# What Does This Target Ask of an Antibody?

Target, a DUF1987 domain-containing protein from Bacteroidota bacterium: MELLRIESTKFTPGILLDPHTHVLEFYGFSLPENAIEFYDPVIHWIANYKNKILSMSAFPNIHVIFKFSYFNSSSLRKIIEIFGHFSELYHKGVPITISWQYDSEDLSMAESGKEIGEIAKIPVTLVAYN

Starting design, an antibody Fv with a heavy variable domain (VH) and a light variable domain (VL): VH: EVQLQESGPSLVKPSQTLSLTCSVTGDSVTSKEWSWIRKFPGNKLEYMGYIDELGRTFYHPSLKSRISITRDTSKNQHYLQLSSVTTEDTATYYCANDDMQYWGEGTLVTVSA VL: DIVLTQSPATLSVTPGDSVSLSCRASQSVWDLLHWYQQKSHESPRLLIKYGHLRQSGIPSRFSGSGSGTDFTLSINSVETEDFGMYFCQQEYSYSFTFGGGTKLEIK

This is the structural model for those sequences.
């Protein structure tokens, strides 16, 4: 399967999903006019990636990195759906880690990462920067 | 703590426009998404739509031709307008915040000749 | 629209009974399903978010379980203050929908 790259804009996140290095990155601002239209291709890619990983005889280490500056409620619903796929990998024994990076002055973003991990039932590592 | 309060007329005639105000305290109308919900006689709840942080709106498809949600940032208020009402629009109208944890008290609007 | 079917429509119980309220979605909503209580002349009160997360101030006798299409709200040892309407609500689609409700009433 091919790498997925979406360049960031003022209102939409940058996304880089590399199926060869197993590094999955989400960053920037998430205020798309239509969160379903923006995120569903990404979720489709992740669902296919998840199924491919689960079919392997030995699981790779997967590293997921979130570095949002902001996201709205419609984006949150899609982020929770994405975390649902990562949670399935985690509970099936795939060595997946989720790094939630946040500006040290943005404690609300840190709390968001913690809460999403609780919703999706997967450990999230909170990583402050600055 | 976020508080929401609906206000507006309790009686509207058929074919007129229903206009309601939601006054928000404890948060900014520009920092969140804000929703309108209505409850019909018989306990049926219907989600109507929202206005987002940038002033963009989403409307339930069944209402899209008749609904308008707007805001006034200086008054920290958002508004519902529903045009061409019929008796079937009689309901208790609520405003709520983005995760619907905080709801207004609701205001009953009766559409009657 | 995603249809949420709640059952039973009415549940008559004696205080102290334990009960389960069902919500079934017409398609998977993942964990994006919430439970509300509404007593007469009150606004809806959020009880459980995302299928299982009990909200602050909600008594521990309330619990939620399920994912995908089948969700359950459980009340262990019903108290007199628990009587009223219970609604599920999905936020998987922009066209959020509510179930028809379950009325919990004294036997």
């Amino acid at each position: 399967m091919e790498l997925l790259r979406i360049e960031s804009t003022k209102f939409t996140p940058g996304i880089l999903l590399d199926p060869h290095t197993h590094v999955l990155e989400f960053y920037g601002f998430s205020l798309p006019e239509n969160a379903i239209e923006f995120y569903d291709p990404v979720i489709h890619w992740i669902a296919n990636y998840k199924n491919k990983i689960l079919s392997m005889s030995a699981f790779p280490n997967i590293h997921v990195i979130f570095k949002f500056s902001y996201f709205n409620s419609s984006s949150l619903r899609k982020i929770i759906e994405i975390f649902g796929h990562f949670s399935e990998l985690y509970h099936k024994g795939v060595p997946i880690t989720i790094s939630w990076q946040y500006d040290s002055e943005d404690l609300s973003m840190a709390e968001s990462g913690k809460e999403i991990g609780e919703i999706a039932k997967i450990p999230v590592t909170l990583v402050a920067y600055n | 703590e976020v508080q929401l309060q609906e206000s507006g007329p309790s009686l509207v005639k058929p074919s007129q426009t229903l206009s309601l105000t939601c006054s928000v305290t404890g948060d900014s109308v520009t920092s969140k998404e804000w929703s309108w919900i209505r409850k019909f006689p018989g306990n049926k709840l219907e989600y109507m739509g929202y206005i987002d942080e940038l002033g963009r709106t989403f409307y339930h498809p069944s209402l899209k031709s008749r609904i308008s949600i707007t805001r006034d940032t200086s008054k920290n208020q958002h508004y519902l307008q529903l045009s061409s009402v019929t008796t079937e629009d009689t309901a208790t109208y609520y405003c709520a915040n983005d995760d619907m944890q905080y709801w207004g008290e609701g205001t009953l609007v009766t559409v009657s000749a | 629209d995603i249809v949420l079917t709640q059952s039973p429509a009415t549940l008559s119980v004696t205080p102290g009974d334990s009960v389960s309220l069902s919500c079934r979605a017409s398609q998977s909503v993942w964990d994006l399903l919430h439970w509300y209580q509404q007593k007469s002349h009150e606004s809806p009160r959020l009880l459980i978010k995302y299928g299982h997360l009990r909200q602050s101030g909600i008594p521990s006798r309330f619990s939620g379980s399920g994912s995908g299409t089948d969700f359950t709200l459980s009340i262990n040892s019903v108290e007199t203050e628990d009587f009223g309407m219970y609604f599920c609500q999905q936020e998987y689609s922009y066209s959020f929908t509510f179930g028809g409700g379950t009325k919990l009433e004294i036997k």

Residues are counted sequentially along each chain as shown. The prefix VH or VL marks a binder residue; target residues are called target residues.

What does the site look like? It joins helical surface to nearby loops. Target R77 offers a positive charge near the middle, target I80 and I119 offer greasy surface, and target E81 adds a negative charge. Loop residues, including target L31, E33, N34 and Y70, complete the site.

How does the starting design meet it? VH E53 hydrogen-bonds to target Y70, VH D98 to target S73, and VH L54 packs against target F11. On the other chain, VL E91 forms a salt bridge with target R77, where VL F96 also packs. VL Y50 covers target I80 and I119, while VL W30 and Y92 hydrogen-bond to target E81.

All structures and binding outcomes here are computational estimates, and only experiments could confirm them. Each candidate is compared with the working design, the best one so far.

## 1. VH E53->I / VL Y94->S

What happens when an acid becomes a greasy side chain on VH and a tyrosine shrinks to serine on VL?

Result: the pair is computed to be strongly unfavorable, so the working design stays as it was. VH E53 had hydrogen-bonded to target Y70. VL Y94 had bonded to the backbone of target A35 and packed on target I36 and S74. The model finds no dependable placement for the candidate. Isoleucine's side chain cannot hydrogen-bond and serine offers far less surface, which may both matter; the pair cannot be separated.

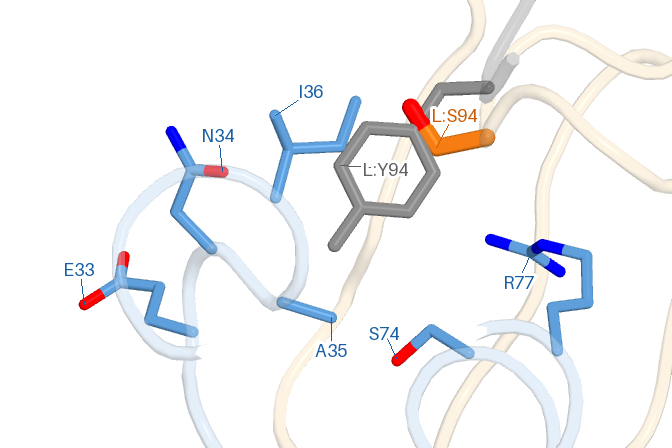
Close-up of VL Y94->S with target residues E33, N34, A35, I36, S74 and R77; the old side chain is gray, the new one orange and the target's residues blue. Each close-up shows one of several predicted models, with close polar atoms joined by dashes; the text counts only contacts that most of the models share.

## 2. VH R56->K / VL Y50->N / VL Y94->W

Can lysine stand in for arginine while one VL tyrosine becomes asparagine and another becomes tryptophan?

Result: this candidate is computed to be strongly unfavorable, and none of it is kept. In the working design, VH R56 hydrogen-bonds to the backbone of target L31 and packs on target E33. VL Y50 lies against target I80 and I119, and VL Y94 reaches target A35, I36 and S74. No reliable new arrangement emerges. One plausible contributor is VL N50, smaller and more polar than the tyrosine that covered two isoleucines, but three substitutions moved at once.

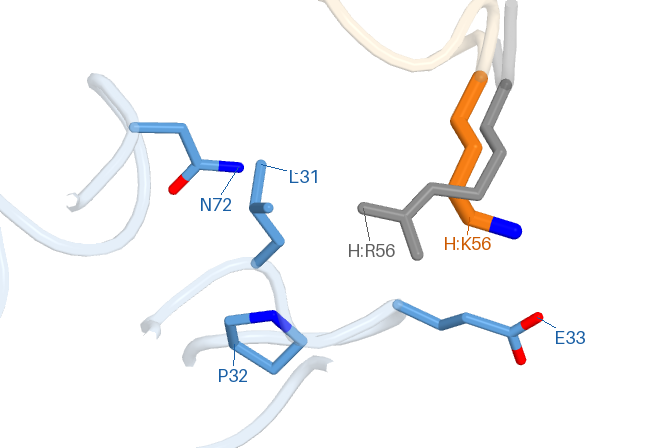
Close-up of VH R56->K, laid onto the earlier design's pose, with target residues L31, P32, E33 and N72.

## 3. VH S31->N / VH R56->F

What if VH position 56 gives up its charge for an aromatic ring, while VH S31 becomes asparagine?

Result: the pair is computed to be favorable, and both substitutions enter the working design. VH F56 still packs on target E33 but loses arginine's hydrogen bond to the backbone of target L31. VH N31, like the serine before it, only grazes target Y70. Elsewhere, VH E33 gains a hydrogen bond to the backbone of target S74 and a salt bridge with target R77, and VH L54 now packs on target L31. VL Y94 loses its bond to the backbone of target A35. The new pairing of opposite charges may help, though neither substitution can be credited alone.

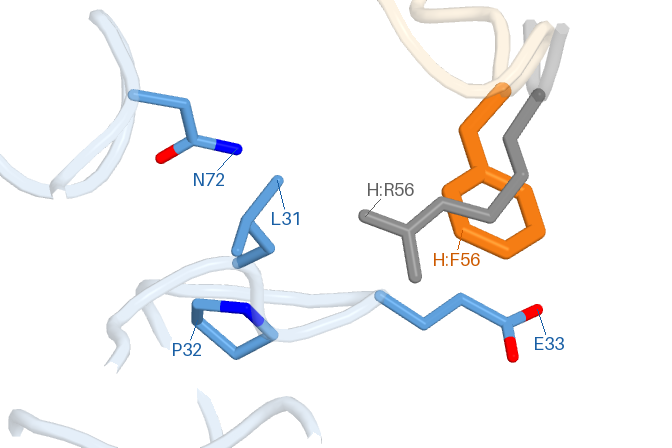
Close-up of VH R56->F with target residues L31, P32, E33 and N72.

## 4. VL E91->D

Does it matter if an acid facing target R77 becomes shorter but keeps its charge?

Result: the substitution is computed to be unfavorable, and VL E91 stays. Yet VL D91 still packs on target R77 and still forms the salt bridge. The listed difference lies elsewhere: VL H52 loses its hydrogen bond to the backbone of target E118. That loss may contribute, but the contacts at position 91 itself do not explain the result.

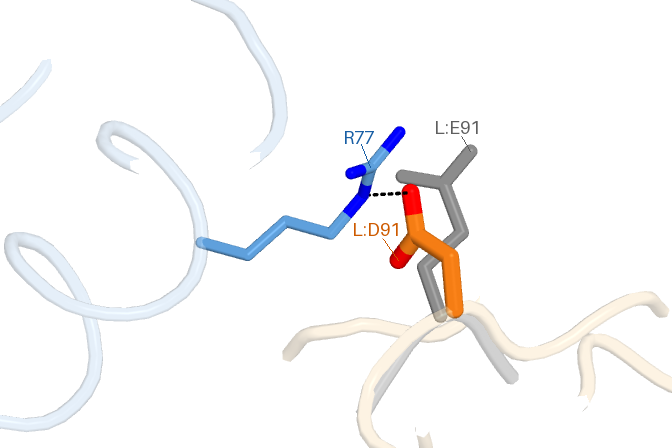
Close-up of VL E91->D with target residue R77.

## 5. VH N31->F / VL H52->E / VL F96->D

What follows when VH position 31 gains a ring, while VL positions 52 and 96 both become acidic?

Result: this combination is computed to be strongly unfavorable, leaving the working design unchanged. Before it, VH N31 made only slight contact with target Y70. VL H52 bonded to the backbone of target E118 and packed on target I119 and K121, while VL F96 packed on target R77. The new side chains have no trustworthy predicted positions. Losing the large aromatic surface of VL F96 may be costly, but the three effects remain tangled.

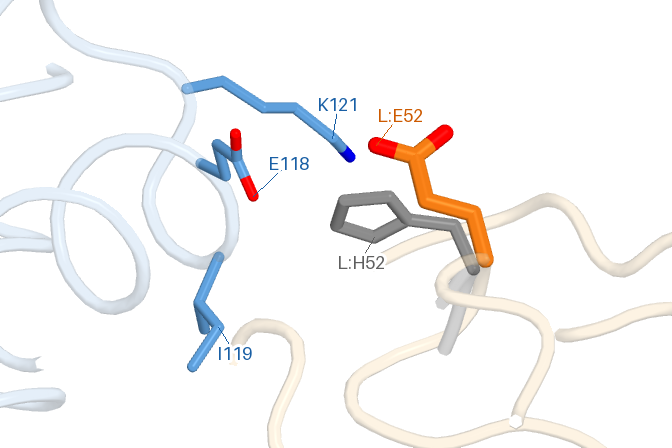
Close-up of VL H52->E, laid onto the earlier design's pose, with target residues E118, I119 and K121.

## 6. VL S93->T

Can a small substitution matter at a position with no lasting contact to the target?

Result: it is computed to be strongly unfavorable, so VL S93 remains. Neither serine nor threonine holds a steady contact here. What changes is VL H52, which loses its bond to the backbone of target E118 and its packing on target I119 and K121. Threonine is slightly bulkier than serine, but the contacts do not show how that would reach VL H52.

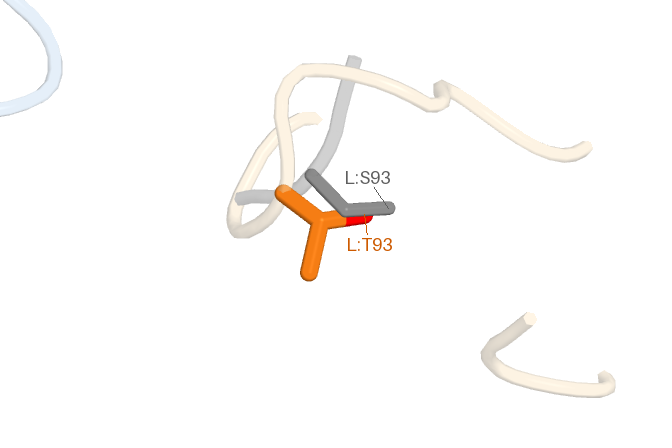
Close-up of VL S93->T, with no target residue close enough to be drawn.

## 7. VH E33->R / VH Y50->Q

What if the acid paired with target R77 is replaced by a base, and a nearby tyrosine by glutamine?

Result: the pair is computed to be strongly unfavorable, and the working design keeps both original residues. VH E33 had packed on target S73, bonded to the backbone of target S74 and formed a salt bridge with target R77. VH Y50 only brushed target S74 and R77. The candidate yields no dependable pose. Reversing the charge at VH position 33 would set positive against positive, a likely penalty, although glutamine's share is unknown.

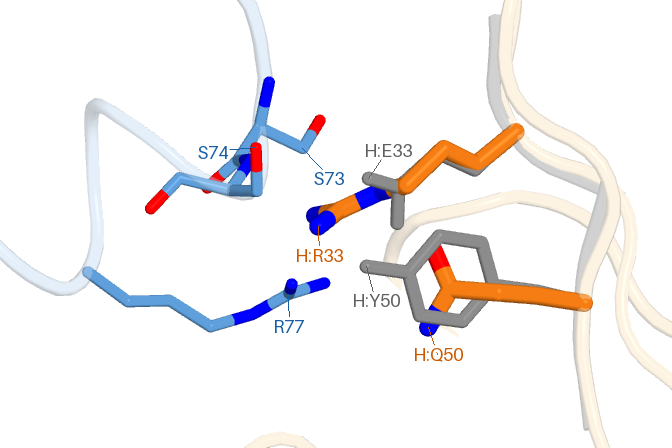
Close-up of VH E33->R / VH Y50->Q, laid onto the earlier design's pose, with target residues S73, S74 and R77.

## 8. VL E91->D / VL Y94->D

How does the shorter acid at VL position 91 fare when VL Y94 also becomes aspartate?

Result: the pair is computed to be neutral, about level with the working design, and is not carried forward. VL D91 still packs on target R77, but a hydrogen bond from its own backbone replaces the side-chain salt bridge. VL D94 keeps the packing on target I36 that tyrosine had. The preserved contacts may account for the small net effect, though the two substitutions could also be offsetting each other.

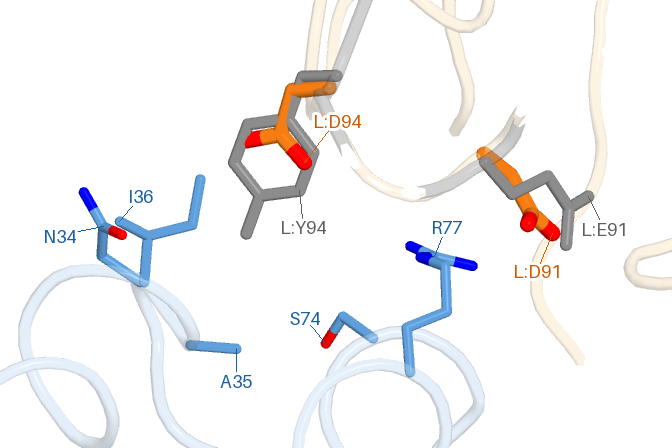
Close-up of VL Y94->D / VL E91->D with target residues N34, A35, I36, S74 and R77.

## 9. VH Y50->W / VL Y50->Q / VL F96->G

Two tyrosines share the number 50, one on each chain. What if both change, and VL F96 loses its side chain?

Result: the candidate is computed to be strongly unfavorable, and the working design holds. VH Y50 had only light contact with target S74 and R77, but VL Y50 packed on target I80 and I119, and VL F96 on target R77. No replacement gets a reliable position. Losing aromatic surface at the two VL positions is a reasonable suspect; the data cannot divide the blame.

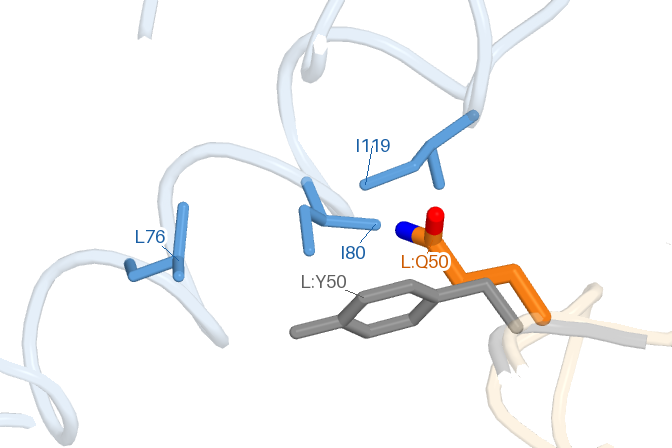
Close-up of VL Y50->Q, laid onto the earlier design's pose, with target residues L76, I80 and I119.

## 10. VH F58->L / VL F96->R

Could arginine replace the ring beside target R77, with leucine replacing phenylalanine at VH position 58?

Result: the pair is computed to be strongly unfavorable, so both phenylalanines stay. VL F96 packed on target R77, whereas VH F58 had no steady target contact. The model does not settle on a believable interface. Arginine swaps the aromatic ring for a positive charge close to another positive charge, which probably hurts, but the VH substitution came along too.

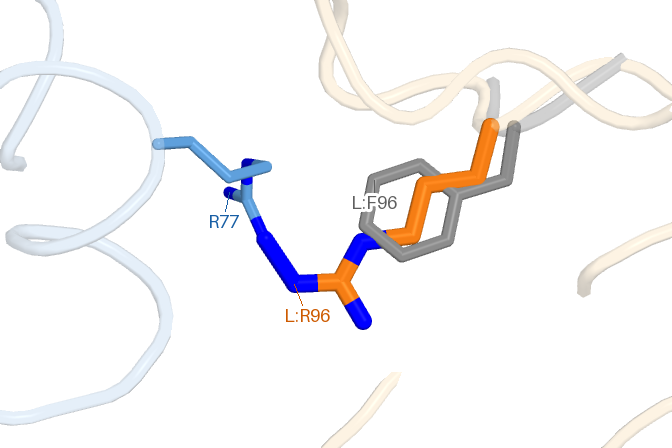
Close-up of VL F96->R with target residue R77.

## 11. VH K32->G / VL E91->D / VL S93->T

VL E91->D and VL S93->T return together, now joined by the removal of a lysine side chain. Does company change their effect?

Result: the trio is computed to be strongly favorable, and all three substitutions join the working design. VH G32 lightly touches target S73, where lysine had no steady contact. VL D91 exchanges its salt bridge for a backbone hydrogen bond to target R77 and still packs there. VL T93 just meets target I36. VH E53 loses its bond to target Y70. These modest changes do not explain so large a gain. Since the two VL substitutions were each unfavorable alone, VH K32->G or the combination may be responsible, but the glycine was never tested by itself.

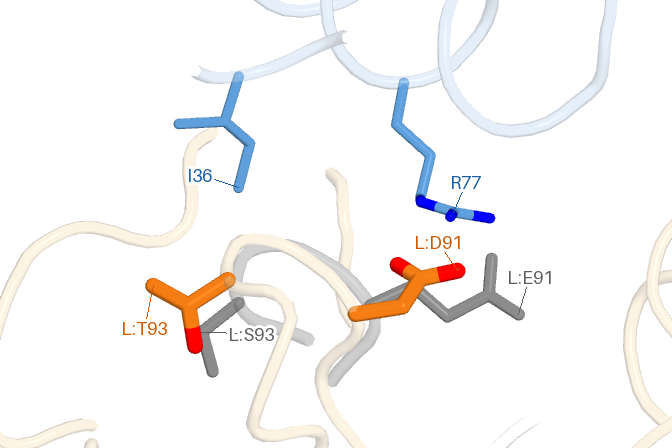
Close-up of VL E91->D / VL S93->T with target residues I36 and R77.

## 12. VH G32->N / VH Y50->R

What if the new glycine gains a polar side chain and VH Y50 becomes arginine?

Result: the pair is computed to be strongly unfavorable, and the glycine and tyrosine remain. VH G32 had touched target S73 lightly, and VH Y50 had done the same with target S74 and R77. The candidate has no convincing placement. An arginine at VH position 50 would put like charges near each other, a plausible problem, with the asparagine's role unresolved.

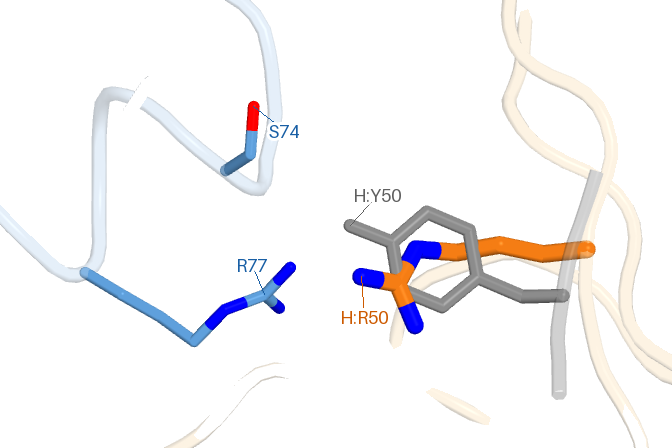
Close-up of VH Y50->R with target residues S74 and R77.

## 13. VH L54->K / VH F56->L

Does the VH loop tolerate a charge at position 54 and a smaller greasy residue at 56?

Result: the pair is computed to be strongly unfavorable, and the working design is unchanged. VH L54 had packed on target L31, and VH F56 on target E33. Neither new side chain is placed reliably. Lysine is a poor match for a greasy contact with leucine, which may contribute, but the loss of the ring at position 56 is not isolated.

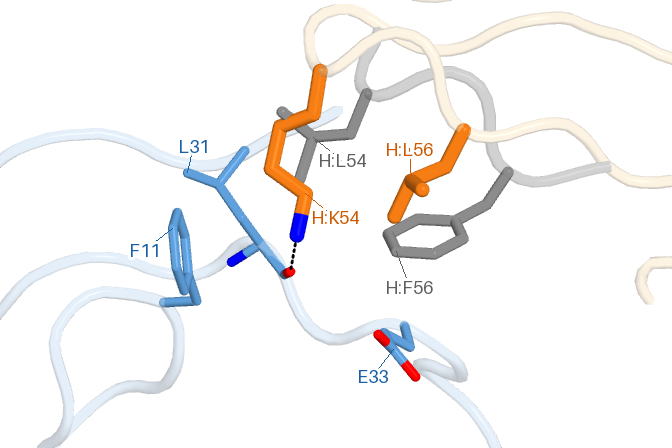
Close-up of VH L54->K / VH F56->L with target residues F11, L31 and E33.

## 14. VL D31->W

What does a large aromatic side chain do where a small acid packed on target I119?

Result: the substitution is computed to be favorable, and VL W31 enters the working design. It keeps the contact with target I119 and adds packing on target G84 and A120. VH E53 regains its hydrogen bond to target Y70, while VL H52 loses its bond to the backbone of target E118. Tryptophan's broader nonpolar surface probably helps, and here no other substitution clouds the comparison.

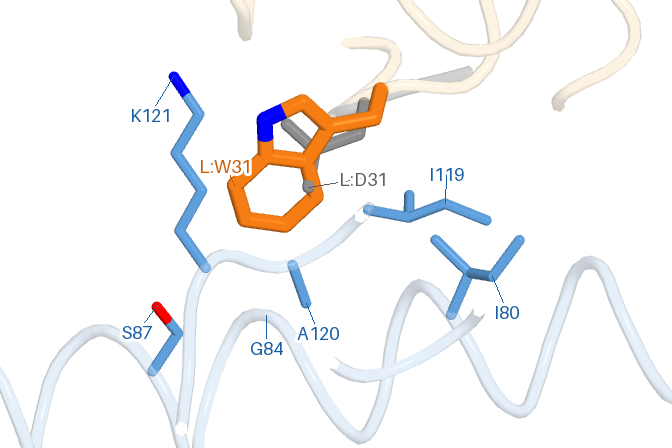
Close-up of VL D31->W with target residues I80, G84, S87, I119, A120 and K121.

## 15. VH G32->L / VH D98->T

Can VH position 32 take a greasy side chain while VH D98 gives up its charge?

Result: the pair is computed to be unfavorable, so VH G32 and D98 stay. VH D98 had hydrogen-bonded to target S73; VH T98 merely grazes target R77. VH L32 finds no steady contact. VH E33 gains bonds to target S73 and its backbone but loses the bond to the backbone of target S74 and the salt bridge with target R77. VH E53 gains packing on target L31. The lost charge pairing may outweigh the gains, though the two substitutions cannot be told apart.

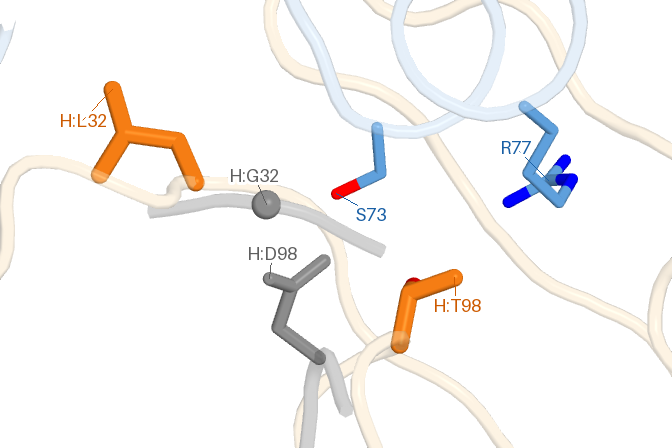
Close-up of VH D98->T / VH G32->L with target residues S73 and R77.

## 16. VL D91->W

If tryptophan suits VL position 31, does it also suit VL position 91?

Result: it is computed to be unfavorable, and VL D91 remains. Tryptophan still packs on target R77, but the backbone hydrogen bond is gone. VL H52 also loses its bond to the backbone of target I119 and its packing on target K121, and VL Y94 loses its bond to target N34. VH E53 gains packing on target L31. Replacing an acid with a neutral ring beside a positive charge is a likely disadvantage.

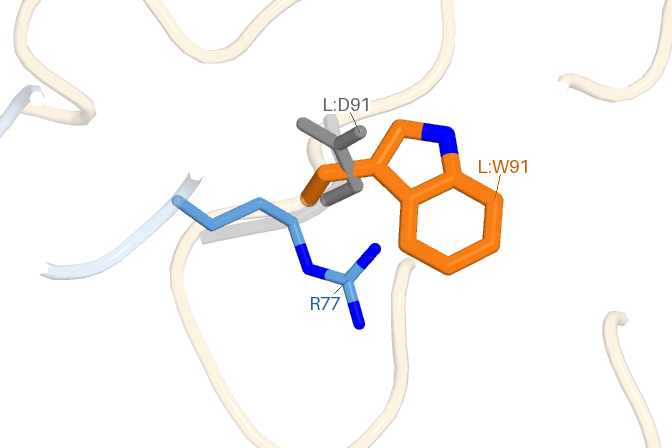
Close-up of VL D91->W with target residue R77.

## The final design

The best design is therefore the one carrying VH S31->N, K32->G and R56->F with VL D31->W, E91->D and S93->T. Against the starting design, it is computed to be strongly favorable.

Final design: VH: EVQLQESGPSLVKPSQTLSLTCSVTGDSVTNGEWSWIRKFPGNKLEYMGYIDELGFTFYHPSLKSRISITRDTSKNQHYLQLSSVTTEDTATYYCANDDMQYWGEGTLVTVSA VL: DIVLTQSPATLSVTPGDSVSLSCRASQSVWWLLHWYQQKSHESPRLLIKYGHLRQSGIPSRFSGSGSGTDFTLSINSVETEDFGMYFCQQDYTYSFTFGGGTKLEIK

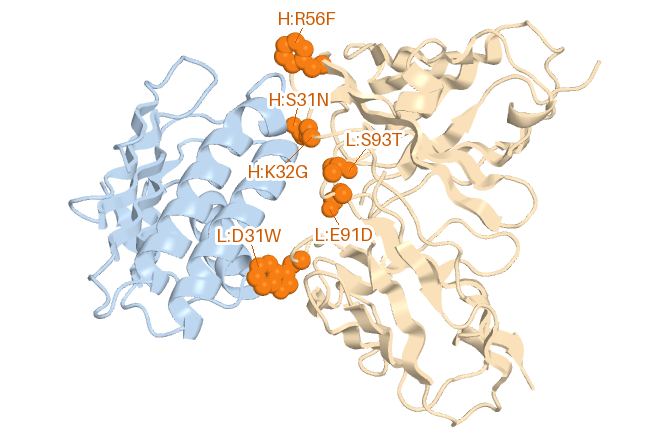
The whole final complex, with the target pale blue, the binder pale orange and the side chains that differ from the start shown as orange spheres.

## What does this target want from a binder?

Around target R77, the predictions favor negative charge and aromatic packing. VH E33 supplies a salt bridge, VL D91 a backbone hydrogen bond, and VL F96 a ring. Aspartate at VL position 91 depends on context: unfavorable alone, neutral in one pair, and part of a strongly favorable trio. Arginine at VH position 33 or 50, or at VL position 96, appears only in strongly unfavorable candidates, so added positive charge here is best avoided, even though each came with another substitution.

Over target I80, I119 and A120, broad aromatic side chains look suitable. VL W31 has the clearest support, having been tested alone. VL Y50 fits the same pattern, since its polar replacements fared badly, though always in company. VL H52 adds contacts to target I119 and K121.

Near target L31 and E33, VH L54 and F56 favor a greasy, partly aromatic surface. VH D98 and E53 contribute polar contacts to target S73 and Y70, and their replacements were unfavorable only within pairs. At VL position 94, tyrosine makes useful contacts with target N34, A35 and I36, yet aspartate was tolerated in one pair, so the need for a ring is uncertain.

Finally, VH G32 and VL T93 touch little in the predictions. Glycine belongs to a strongly favorable trio, and its two replacements came in unfavorable pairs; threonine was strongly unfavorable alone but acceptable in that trio. The predictions favor keeping such residues in their tested combination and not treating them as independent improvements.